# Side-chain replacements in a nanobody against an NAD(P)-dependent oxidoreductase

The target was an NAD(P)-dependent oxidoreductase from Alphaproteobacteria.

Target sequence: MLNIDGGRINDPIAIDPGELAEACAKRGQLVVQFGRPDAYTPAKLSLLNEACRLAPDSLQVRFYGHYQGAFDATMLRHLPEVRDLGVDCLTKILQEEEVGKLPHLKRLIFGVFEFDQPDFLQTIELHKLGSGPIDVRGAI

Starting nanobody, numbered sequentially along the chain: QVQLQESGGGLVQAGGSLRLSCAASGNIDDAYIVGWYRQAPGKEREFVAGIAAGITKYADSVKGRFTISRDNAKNTVYLQMNSLKPEDTAVYYCAAYDQRYLETYWGQGTQVTVSS

This is the structural model for those sequences.
């Protein structure tokens, strides 16, 4: 059973790809989001990846927070089907070049949090960039 | 929806201290990023200090003089301002960013005036 709050699923304990994809179809879009590194495993991300394949236009995966740790972007290797990715409100990203290796990525919301720039989040439309590596250290 | 209310502003002589409070109407947990900003007459609003999940950051102009802190039981964020200078005169605003829903809430501001 999915706990949906404002179109968002926070730190789901378990993922059933078919159930998630069906929920995406009913709502038009959902976000599955993780705020801490202990909220996900490679196995959980592989199940989420299948949901991304089944719901290619209606599911965002988002990583945020990770304040006293770092987001290890090598975890994205378990999400090759992701098309809409948020990696935002983070204090530190490791191996951030992994974002640019995602073969199907269409939309990226990216931002490392900066207190003095409250509009630090950037939306990058990837349709013009093709499948090559992407510089994700800033849209500027 | 979160409403923020600043208090603790006022008139103080240079070298003095003030403590600002930002009280929230809704629960502000670790998913919120809370900051203090200030705006002097004729100037743009600028960052002063921020706190997120145990991480603090300060503008260079206030580092060593100001301290941001959070009391979760009181749902309140504080800005302790020591060694105040006339250049610190501004309206001080509290802002809370809800990173789960990507929404920012602003307080109405409190005036701080530092006289020579």
């Amino acid at each position: 059973m999915l706990n949906i709050d404002g179109g968002r699923i926070n730190d789901p304990i378990a993922i059933d790809p078919g159930e998630l994809a069906e929920a995406c179809a009913k709502r038009g879009q959902l976000v599955v989001q993780f705020g801490r590194p202990d909220a996900y495993t490679p196995a959980k991300l592989s199940l989420l990846n299948e949901a991304c394949r089944l719901a290619p236009d209606s599911l965002q995966v988002r990583f945020y927070g990770h304040y006293q740790g770092a987001f290890d972007a090598t975890m994205l290797r378990h999400l090759p089907e992701v098309r809409d990715l948020g990696v935002d409100c983070l204090t530190k990203i490791l191996q951030e070049e992994e974002v640019g290796k995602l073969p199907h990525l269409k939309r990226l919301i990216f931002g490392v949090f900066e207190f003095d720039q409250p509009d630090f989040l950037q939306t990058i439309e990837l349709h013009k960039l093709g499948s090559g590596p992407i510089d994700v250290r800033g849209a500027i | 929806q979160v409403q923020l209310q600043e208090s603790g502003g006022g008139l103080v002589q240079a070298g003095g201290s003030l403590r600002l409070s930002c009280a929230a109407s809704g629960n502000i947990d670790d998913a919120y990023i809370v900051g203090w900003y200030r705006q002097a007459p004729g100037k743009e609003r600028e960052f002063v200090a921020g706190i997120a999940a145990g991480i603090t950051k300060y503008a260079d102009s206030v580092k060593g003089r100001f301290t941001i802190s959070r009391d979760n039981a009181k749902n309140t964020v504080y800005l302790q301002m020591n060694s105040l200078k006339p250049e610190d005169t501004a309206v001080y605003y509290c802002a809370a960013y809800d990173q789960r829903y990507l929404e920012t809430y602003w307080g109405q501001g409190t005036q701080v005036t530092v006289s020579s």

All structures and binding outcomes were computed predictions, with no experimental measurement behind them.

## Ile51→Leu and Gln99→Arg

Ile51→Leu with Gln99→Arg was predicted to weaken binding, so the starting nanobody remained the parent sequence. In the binder's CDR3, Gln99 had rested against target Tyr64, Tyr67 and Cys89 and hydrogen-bonded to Tyr67. Arginine kept the Tyr64 contact and a backbone hydrogen bond to target Arg62, but exchanged the rest for a bond to the backbone of target Asp88. A long, charged side chain may have suited this aromatic patch poorly. Binder position 51 only grazed target Phe115 in either form.

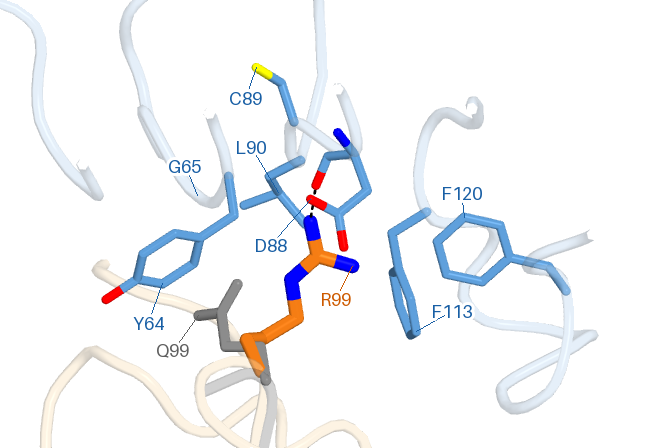
Gln99→Arg is shown with the old side chain gray, the new one orange and target residues, including Tyr64, Asp88 and Cys89, blue. The close-ups each come from a single predicted structure, whose polar contacts are dashed; the description keeps to bonds found in a majority of the models.

## Gly50→Asp and Arg100→Lys

The mutant bearing Gly50→Asp and Arg100→Lys was predicted to engage the target less tightly than the parent sequence and was set aside. Binder Arg100 had made backbone hydrogen bonds to target Arg8 and Arg62 while lying against Tyr64. In a shifted pose, lysine bonded to target Gln33 instead of Arg8 and also touched Asn10. In CDR2, Asp50 lost glycine's marginal contact with target Phe115. Either replacement could have been responsible.

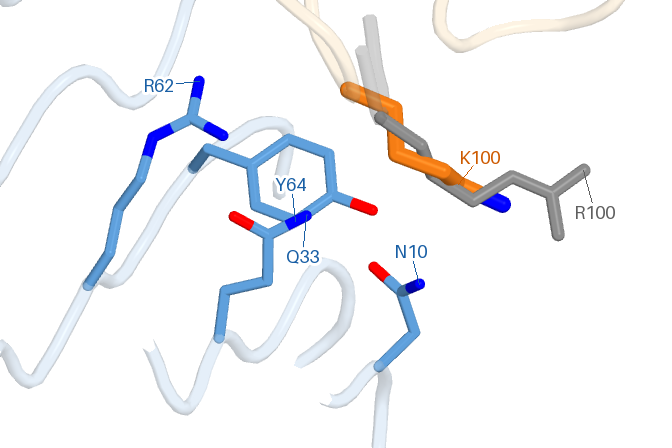
Arg100→Lys is shown with target Asn10, Gln33, Arg62 and Tyr64.

## Ile33→Val and Arg100→Asp

The computed outcome for Ile33→Val with Arg100→Asp was a large loss against the parent sequence, which was retained. Ile33, in CDR1, had nestled among target Tyr67, Phe113 and Phe115. Valine shortened that hydrophobic side chain, while aspartate reversed the charge at binder position 100. The mutant could not be placed reliably on the target, so no new contacts were available to explain the loss.

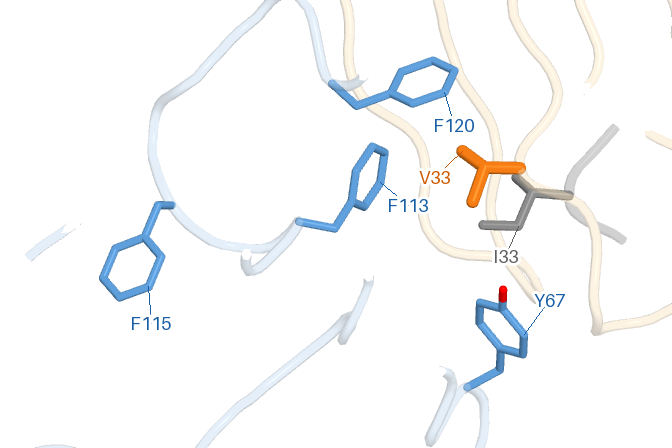
Ile33→Val is shown with target Tyr67, Phe113, Phe115 and Phe120.

## Arg100→Leu and Tyr101→Asn

Predicted binding after Arg100→Leu and Tyr101→Asn was far worse than that of the parent sequence, and neither was kept. Binder Tyr101 had hydrogen-bonded to target Asp5 and leaned on Asp5 and Arg8. No dependable pose emerged, but removing this ring together with the neighboring arginine plausibly undermined the hold of CDR3.

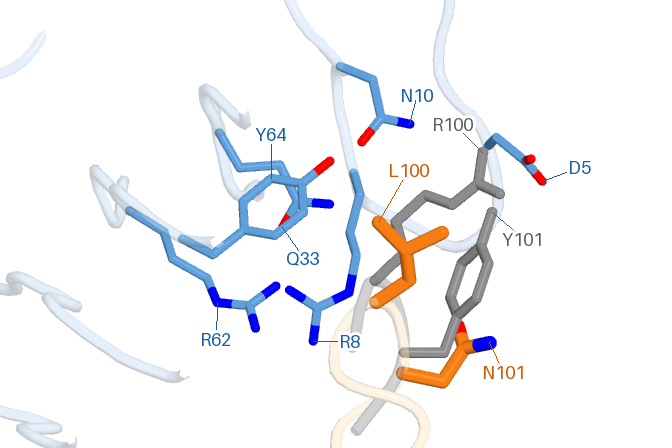
Arg100→Leu and Tyr101→Asn are shown with target Asp5, Arg8, Arg62 and Tyr64.

## Ile51→Val and Gln99→Tyr

With Ile51→Val and Gln99→Tyr, predicted affinity worsened, and the parent sequence stood. The mutant's binding geometry was uncertain. Since binder Ile51 had scarcely reached the target, a poor fit of tyrosine in glutamine's place beside target Tyr64 and Tyr67 was a reasonable, though unproven, explanation.

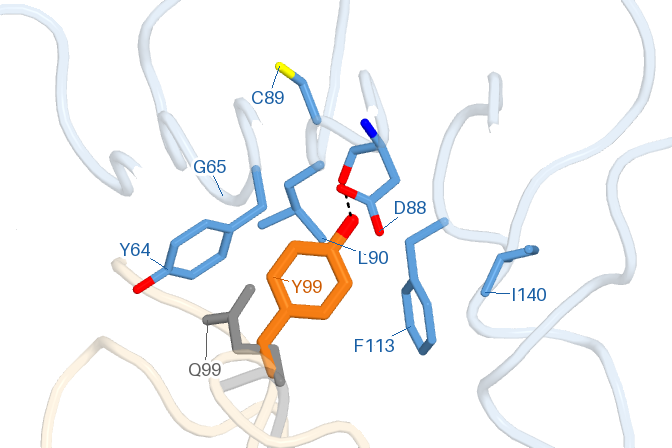
Gln99→Tyr is shown with target Tyr64, Asp88, Cys89 and Phe113.

## Arg100→Phe and Tyr101→Trp

Arg100→Phe with Tyr101→Trp was predicted to weaken binding greatly, and the pair was discarded. Again no trustworthy pose was found. Tryptophan preserved aromatic character but lacked tyrosine's hydroxyl, and phenylalanine removed a positive charge, suggesting that bulky rings alone could not reproduce the original contacts around target Asp5 and Arg8.

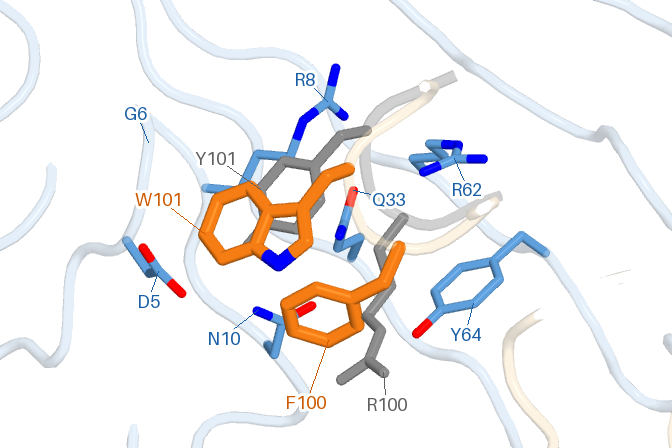
Arg100→Phe and Tyr101→Trp are laid onto the earlier design's pose beside target Asp5, Arg8, Arg62 and Tyr64.

## Ile55→Arg and Leu102→Phe

The mutant bearing Ile55→Arg and Leu102→Phe was expected to bind about as tightly as the parent sequence and did not displace it. In CDR2, position 55 traded target Tyr67 for Thr91. In CDR3, Phe102 settled against target Arg62, where leucine had merely brushed Arg8, Arg62 and Asp88. Binder Asp30 gained contact with target Tyr67, while binder Gln99 reached target Leu90 but lost its hydrogen bond to Tyr67. These changes may have offset one another.

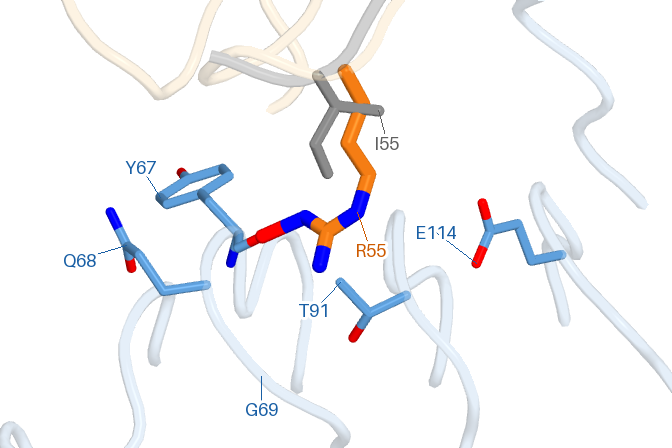
Ile55→Arg is shown with target Tyr67, Thr91 and Glu114.

## Ile33→Val and Ala52→Pro

For Ile33→Val with Ala52→Pro, the modelled outcome was a loss, leaving the parent sequence in place. The pose moved, and Val33 met target Leu90 instead of the aromatic cluster that isoleucine had touched. Binder position 52 switched from target Tyr67 to Phe113, and binder Ala53 lost its backbone hydrogen bond to target Gln68. Reduced hydrophobic bulk or proline's constraint on CDR2 might have contributed.

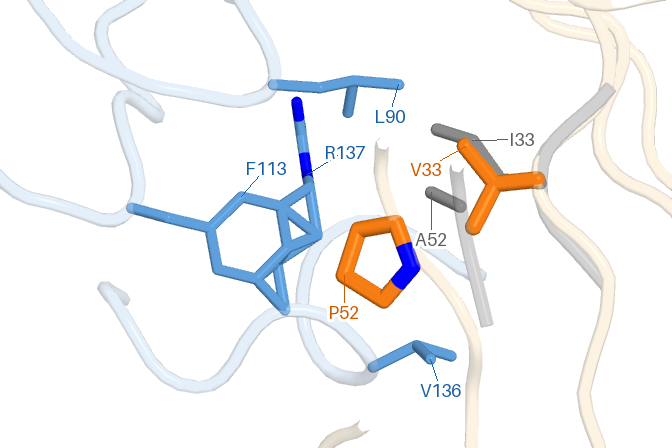
Ile33→Val and Ala52→Pro are shown near target Leu90 and Phe113, with the old binder laid onto the new pose.

## Lys57→Asn and Tyr101→Ile

Computed binding after Lys57→Asn and Tyr101→Ile was worse than that of the parent sequence, and both were dropped. In an altered pose, Asn57 of CDR2 preserved lysine's contact with target Phe115 and added a hydrogen bond to its backbone. Ile101, however, lost tyrosine's bond to target Asp5 and hardly reached Arg8, which probably outweighed that addition.

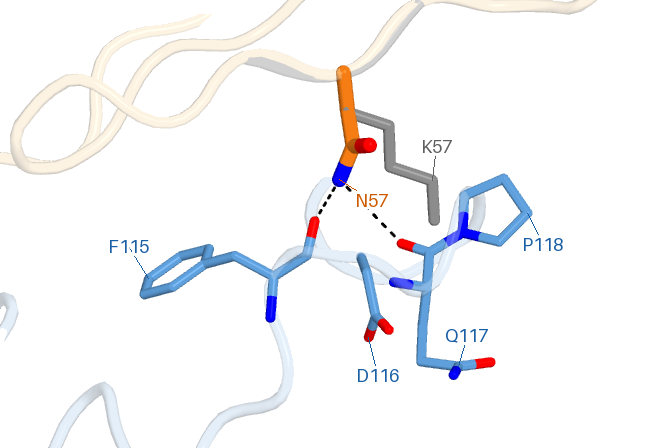
Lys57→Asn is shown near target Phe115, Asp116 and Pro118, with the old binder laid onto the new pose.

## Asp30→Gln and Leu102→Arg

With Asp30→Gln and Leu102→Arg, predicted affinity improved, and this mutant became the parent sequence. Where leucine had made only glancing contacts, Arg102 formed a salt bridge with target Asp88 and lay against Arg62, Ile109 and Leu121. Pairing with the carboxylate apparently compensated for the nearby positive charges of target Arg8 and Arg62. In CDR1, Gln30 rested on target Tyr67, which aspartate had only skimmed, so the credit could not be assigned to one replacement. The gain came despite the loss of the hydrogen bond between binder Gln99 and target Tyr67.

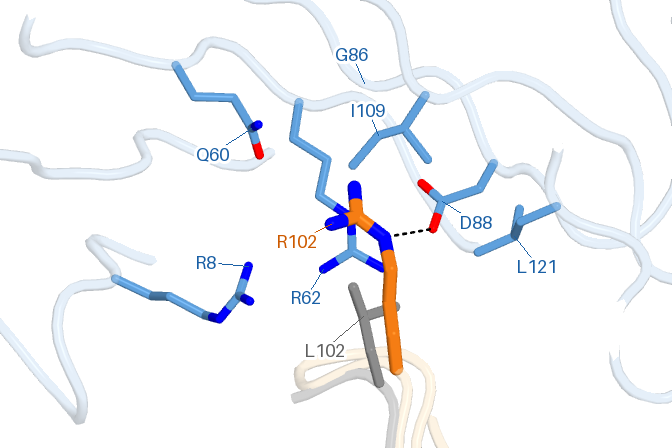
Leu102→Arg is shown with target Arg8, Arg62, Asp88, Ile109 and Leu121.

## Ile33→Thr and Gly50→Ser

Ile33→Thr with Gly50→Ser was predicted to strengthen binding greatly, and both were carried forward in the parent sequence. Beforehand, Ile33 had contacted target Leu90, Phe113 and Phe115, and Gly50 had grazed Phe115. Afterwards the pose shifted, bringing Thr33 and Ser50 against target Phe120.

The binder's framework changed partners as well. Its Tyr37 gave up a hydrogen bond to the backbone of target Phe115 for one to Asp119, and lay against Asp119 and Phe120, while binder Phe47 left target Phe115 and Asp116. The small hydroxyl-bearing side chains may together have made room for the Phe120 ring, letting this target loop sit more favorably on the framework.

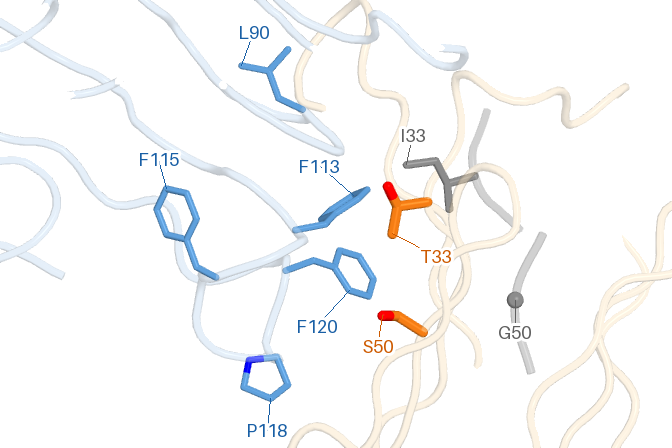
Ile33→Thr and Gly50→Ser are shown with target Leu90, Phe113, Phe115 and Phe120.

## Ser50→Gly and Arg102→His

The mutant bearing Ser50→Gly and Arg102→His was predicted to engage the target far less tightly than the parent sequence and was rejected. His102 touched and hydrogen-bonded to target Arg62, but lacked arginine's salt bridge to Asp88 and hydrogen bond to Gln60, presumably because it was shorter and largely neutral. Gly50 lost target Phe120, and binder Thr33, Tyr37 and Phe47 turned to target Phe115, resembling the earlier pose. Thr33 therefore seemed insufficient by itself to maintain the newer arrangement.

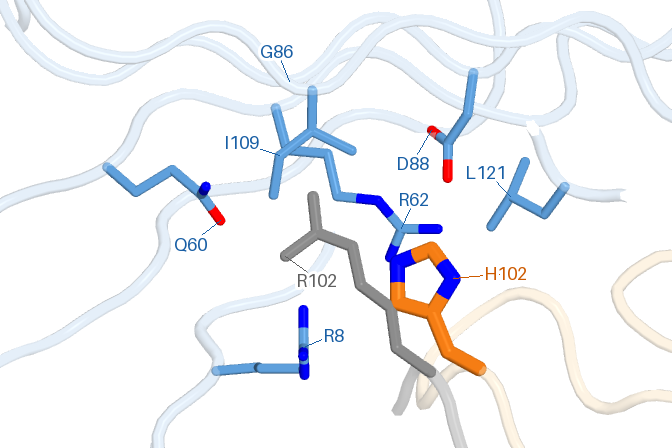
Arg102→His is shown with target Gln60, Arg62 and Asp88.

## Thr33→Leu and Gln99→Phe

Thr33→Leu with Gln99→Phe gave a predicted loss relative to the parent sequence and was not adopted. Leu33 kept target Phe120 and added Phe113. Phe99 added target Tyr64 and Phe113 but gave up the hydrogen bond to Tyr67. Elsewhere, binder Phe47 and Ser50 lost target Phe120, and binder Tyr101 lost its backbone bond to target Arg8. The larger hydrophobic side chains appeared to gain local contact at the expense of the surrounding fit.

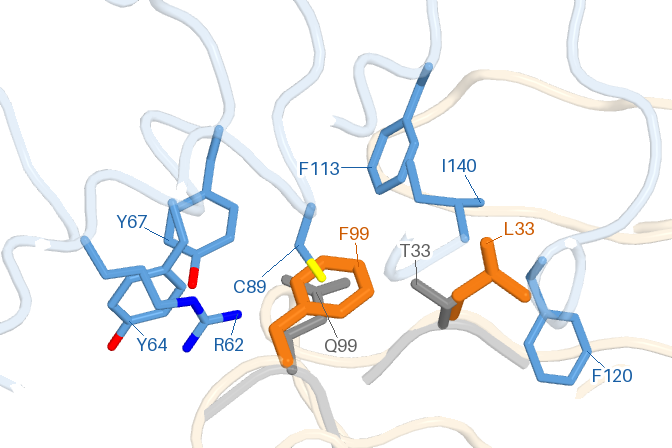
Gln99→Phe and Thr33→Leu are shown with target Tyr64, Tyr67, Phe113 and Phe120.

## Ala53→Tyr and Tyr101→Met

Modelled binding after Ala53→Tyr and Tyr101→Met was far worse than that of the parent sequence, which was kept. In CDR2, Tyr53 extended alanine's contact with target Tyr67 to Gly65 and Gln68. Met101 only brushed target Asp5, Gly6 and Arg8, forfeiting tyrosine's hydrogen bonds, and binder Gln99 lost its bond to target Tyr67. The earlier losses involving binder Tyr101 pointed to methionine as the likelier cause.

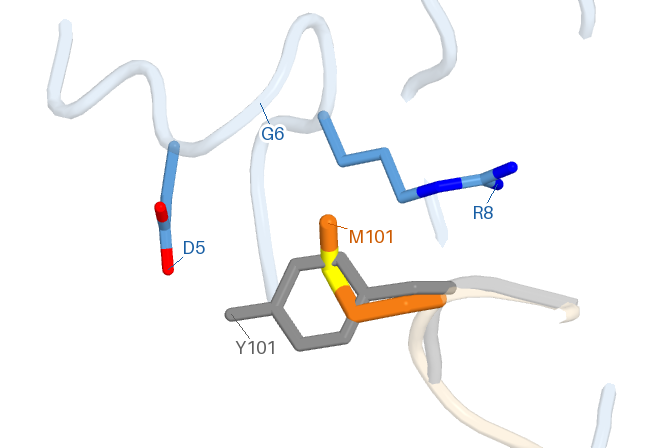
Tyr101→Met is shown with target Asp5, Gly6 and Arg8.

## Ala53→Ser and Tyr58→Val

With Ala53→Ser and Tyr58→Val, computed affinity worsened, and neither was retained. The more polar Ser53 barely reached target Tyr67, against which alanine had rested. Val58, also in CDR2, lost tyrosine's faint contact with target Pro118, while binder Gln99 gained target Tyr64. These modest changes did not clearly explain the outcome.

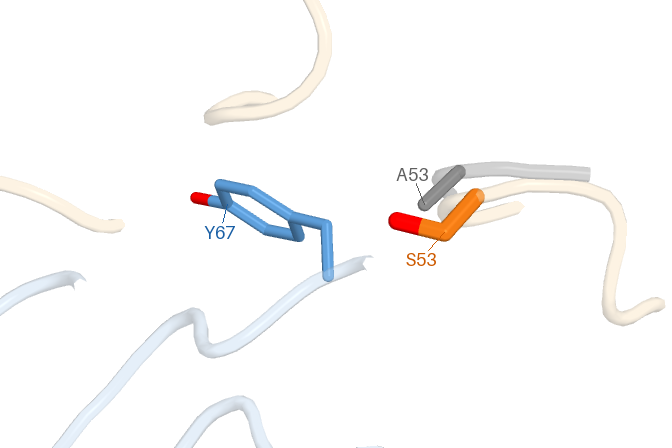
Ala53→Ser is shown with target Tyr67.

## The resulting design and the target's preferences

The best design carried Asp30→Gln, Ile33→Thr, Gly50→Ser and Leu102→Arg. It had a well-defined modelled interface and was predicted to bind far better than the starting nanobody.

Final sequence: QVQLQESGGGLVQAGGSLRLSCAASGNIDQAYTVGWYRQAPGKEREFVASIAAGITKYADSVKGRFTISRDNAKNTVYLQMNSLKPEDTAVYYCAAYDQRYRETYWGQGTQVTVSS

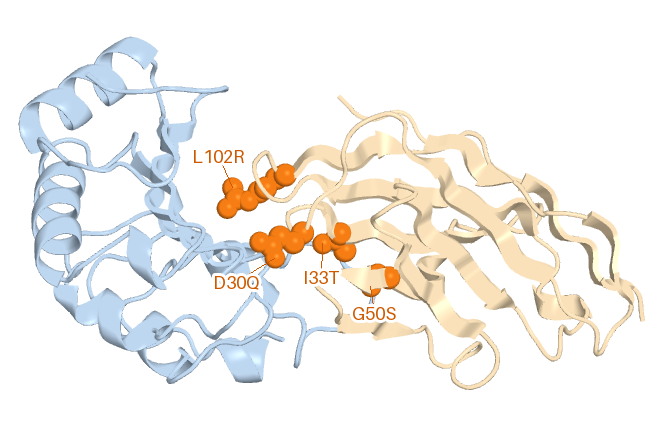
The whole final complex is shown with the target pale blue, the binder pale orange and the side chains that differ from the start as orange spheres.

Because replacements came in pairs, preferences at single positions remained inferences. In CDR3, the predictions favored Gln99 beside target Tyr67 and Cys89, Arg100 against target Tyr64 with backbone bonds to Arg8, Gln33 and Arg62, and Tyr101 as a hydrogen-bonding ring at target Asp5 and Arg8. At binder position 102 they favored a long, positive side chain able to reach target Asp88.

Around target Phe120, they favored the binder's small Thr33 and Ser50, with its aromatic Tyr37, Phe47, Tyr97 and Trp106 lining the target loop from Pro118 to Leu121. Binder Gln30 and Ala53 covered target Tyr67, and binder Lys57 bonded to the backbone of target Phe113 and Asp116.

The predictions disfavored every mutant that replaced binder Arg100 or Tyr101, enlarged Gln99 or put valine at position 33, as well as the joint removal of Ser50 and Arg102. Added bulk was not rewarded when established hydrogen bonds and the fit around target Phe120 were lost with it.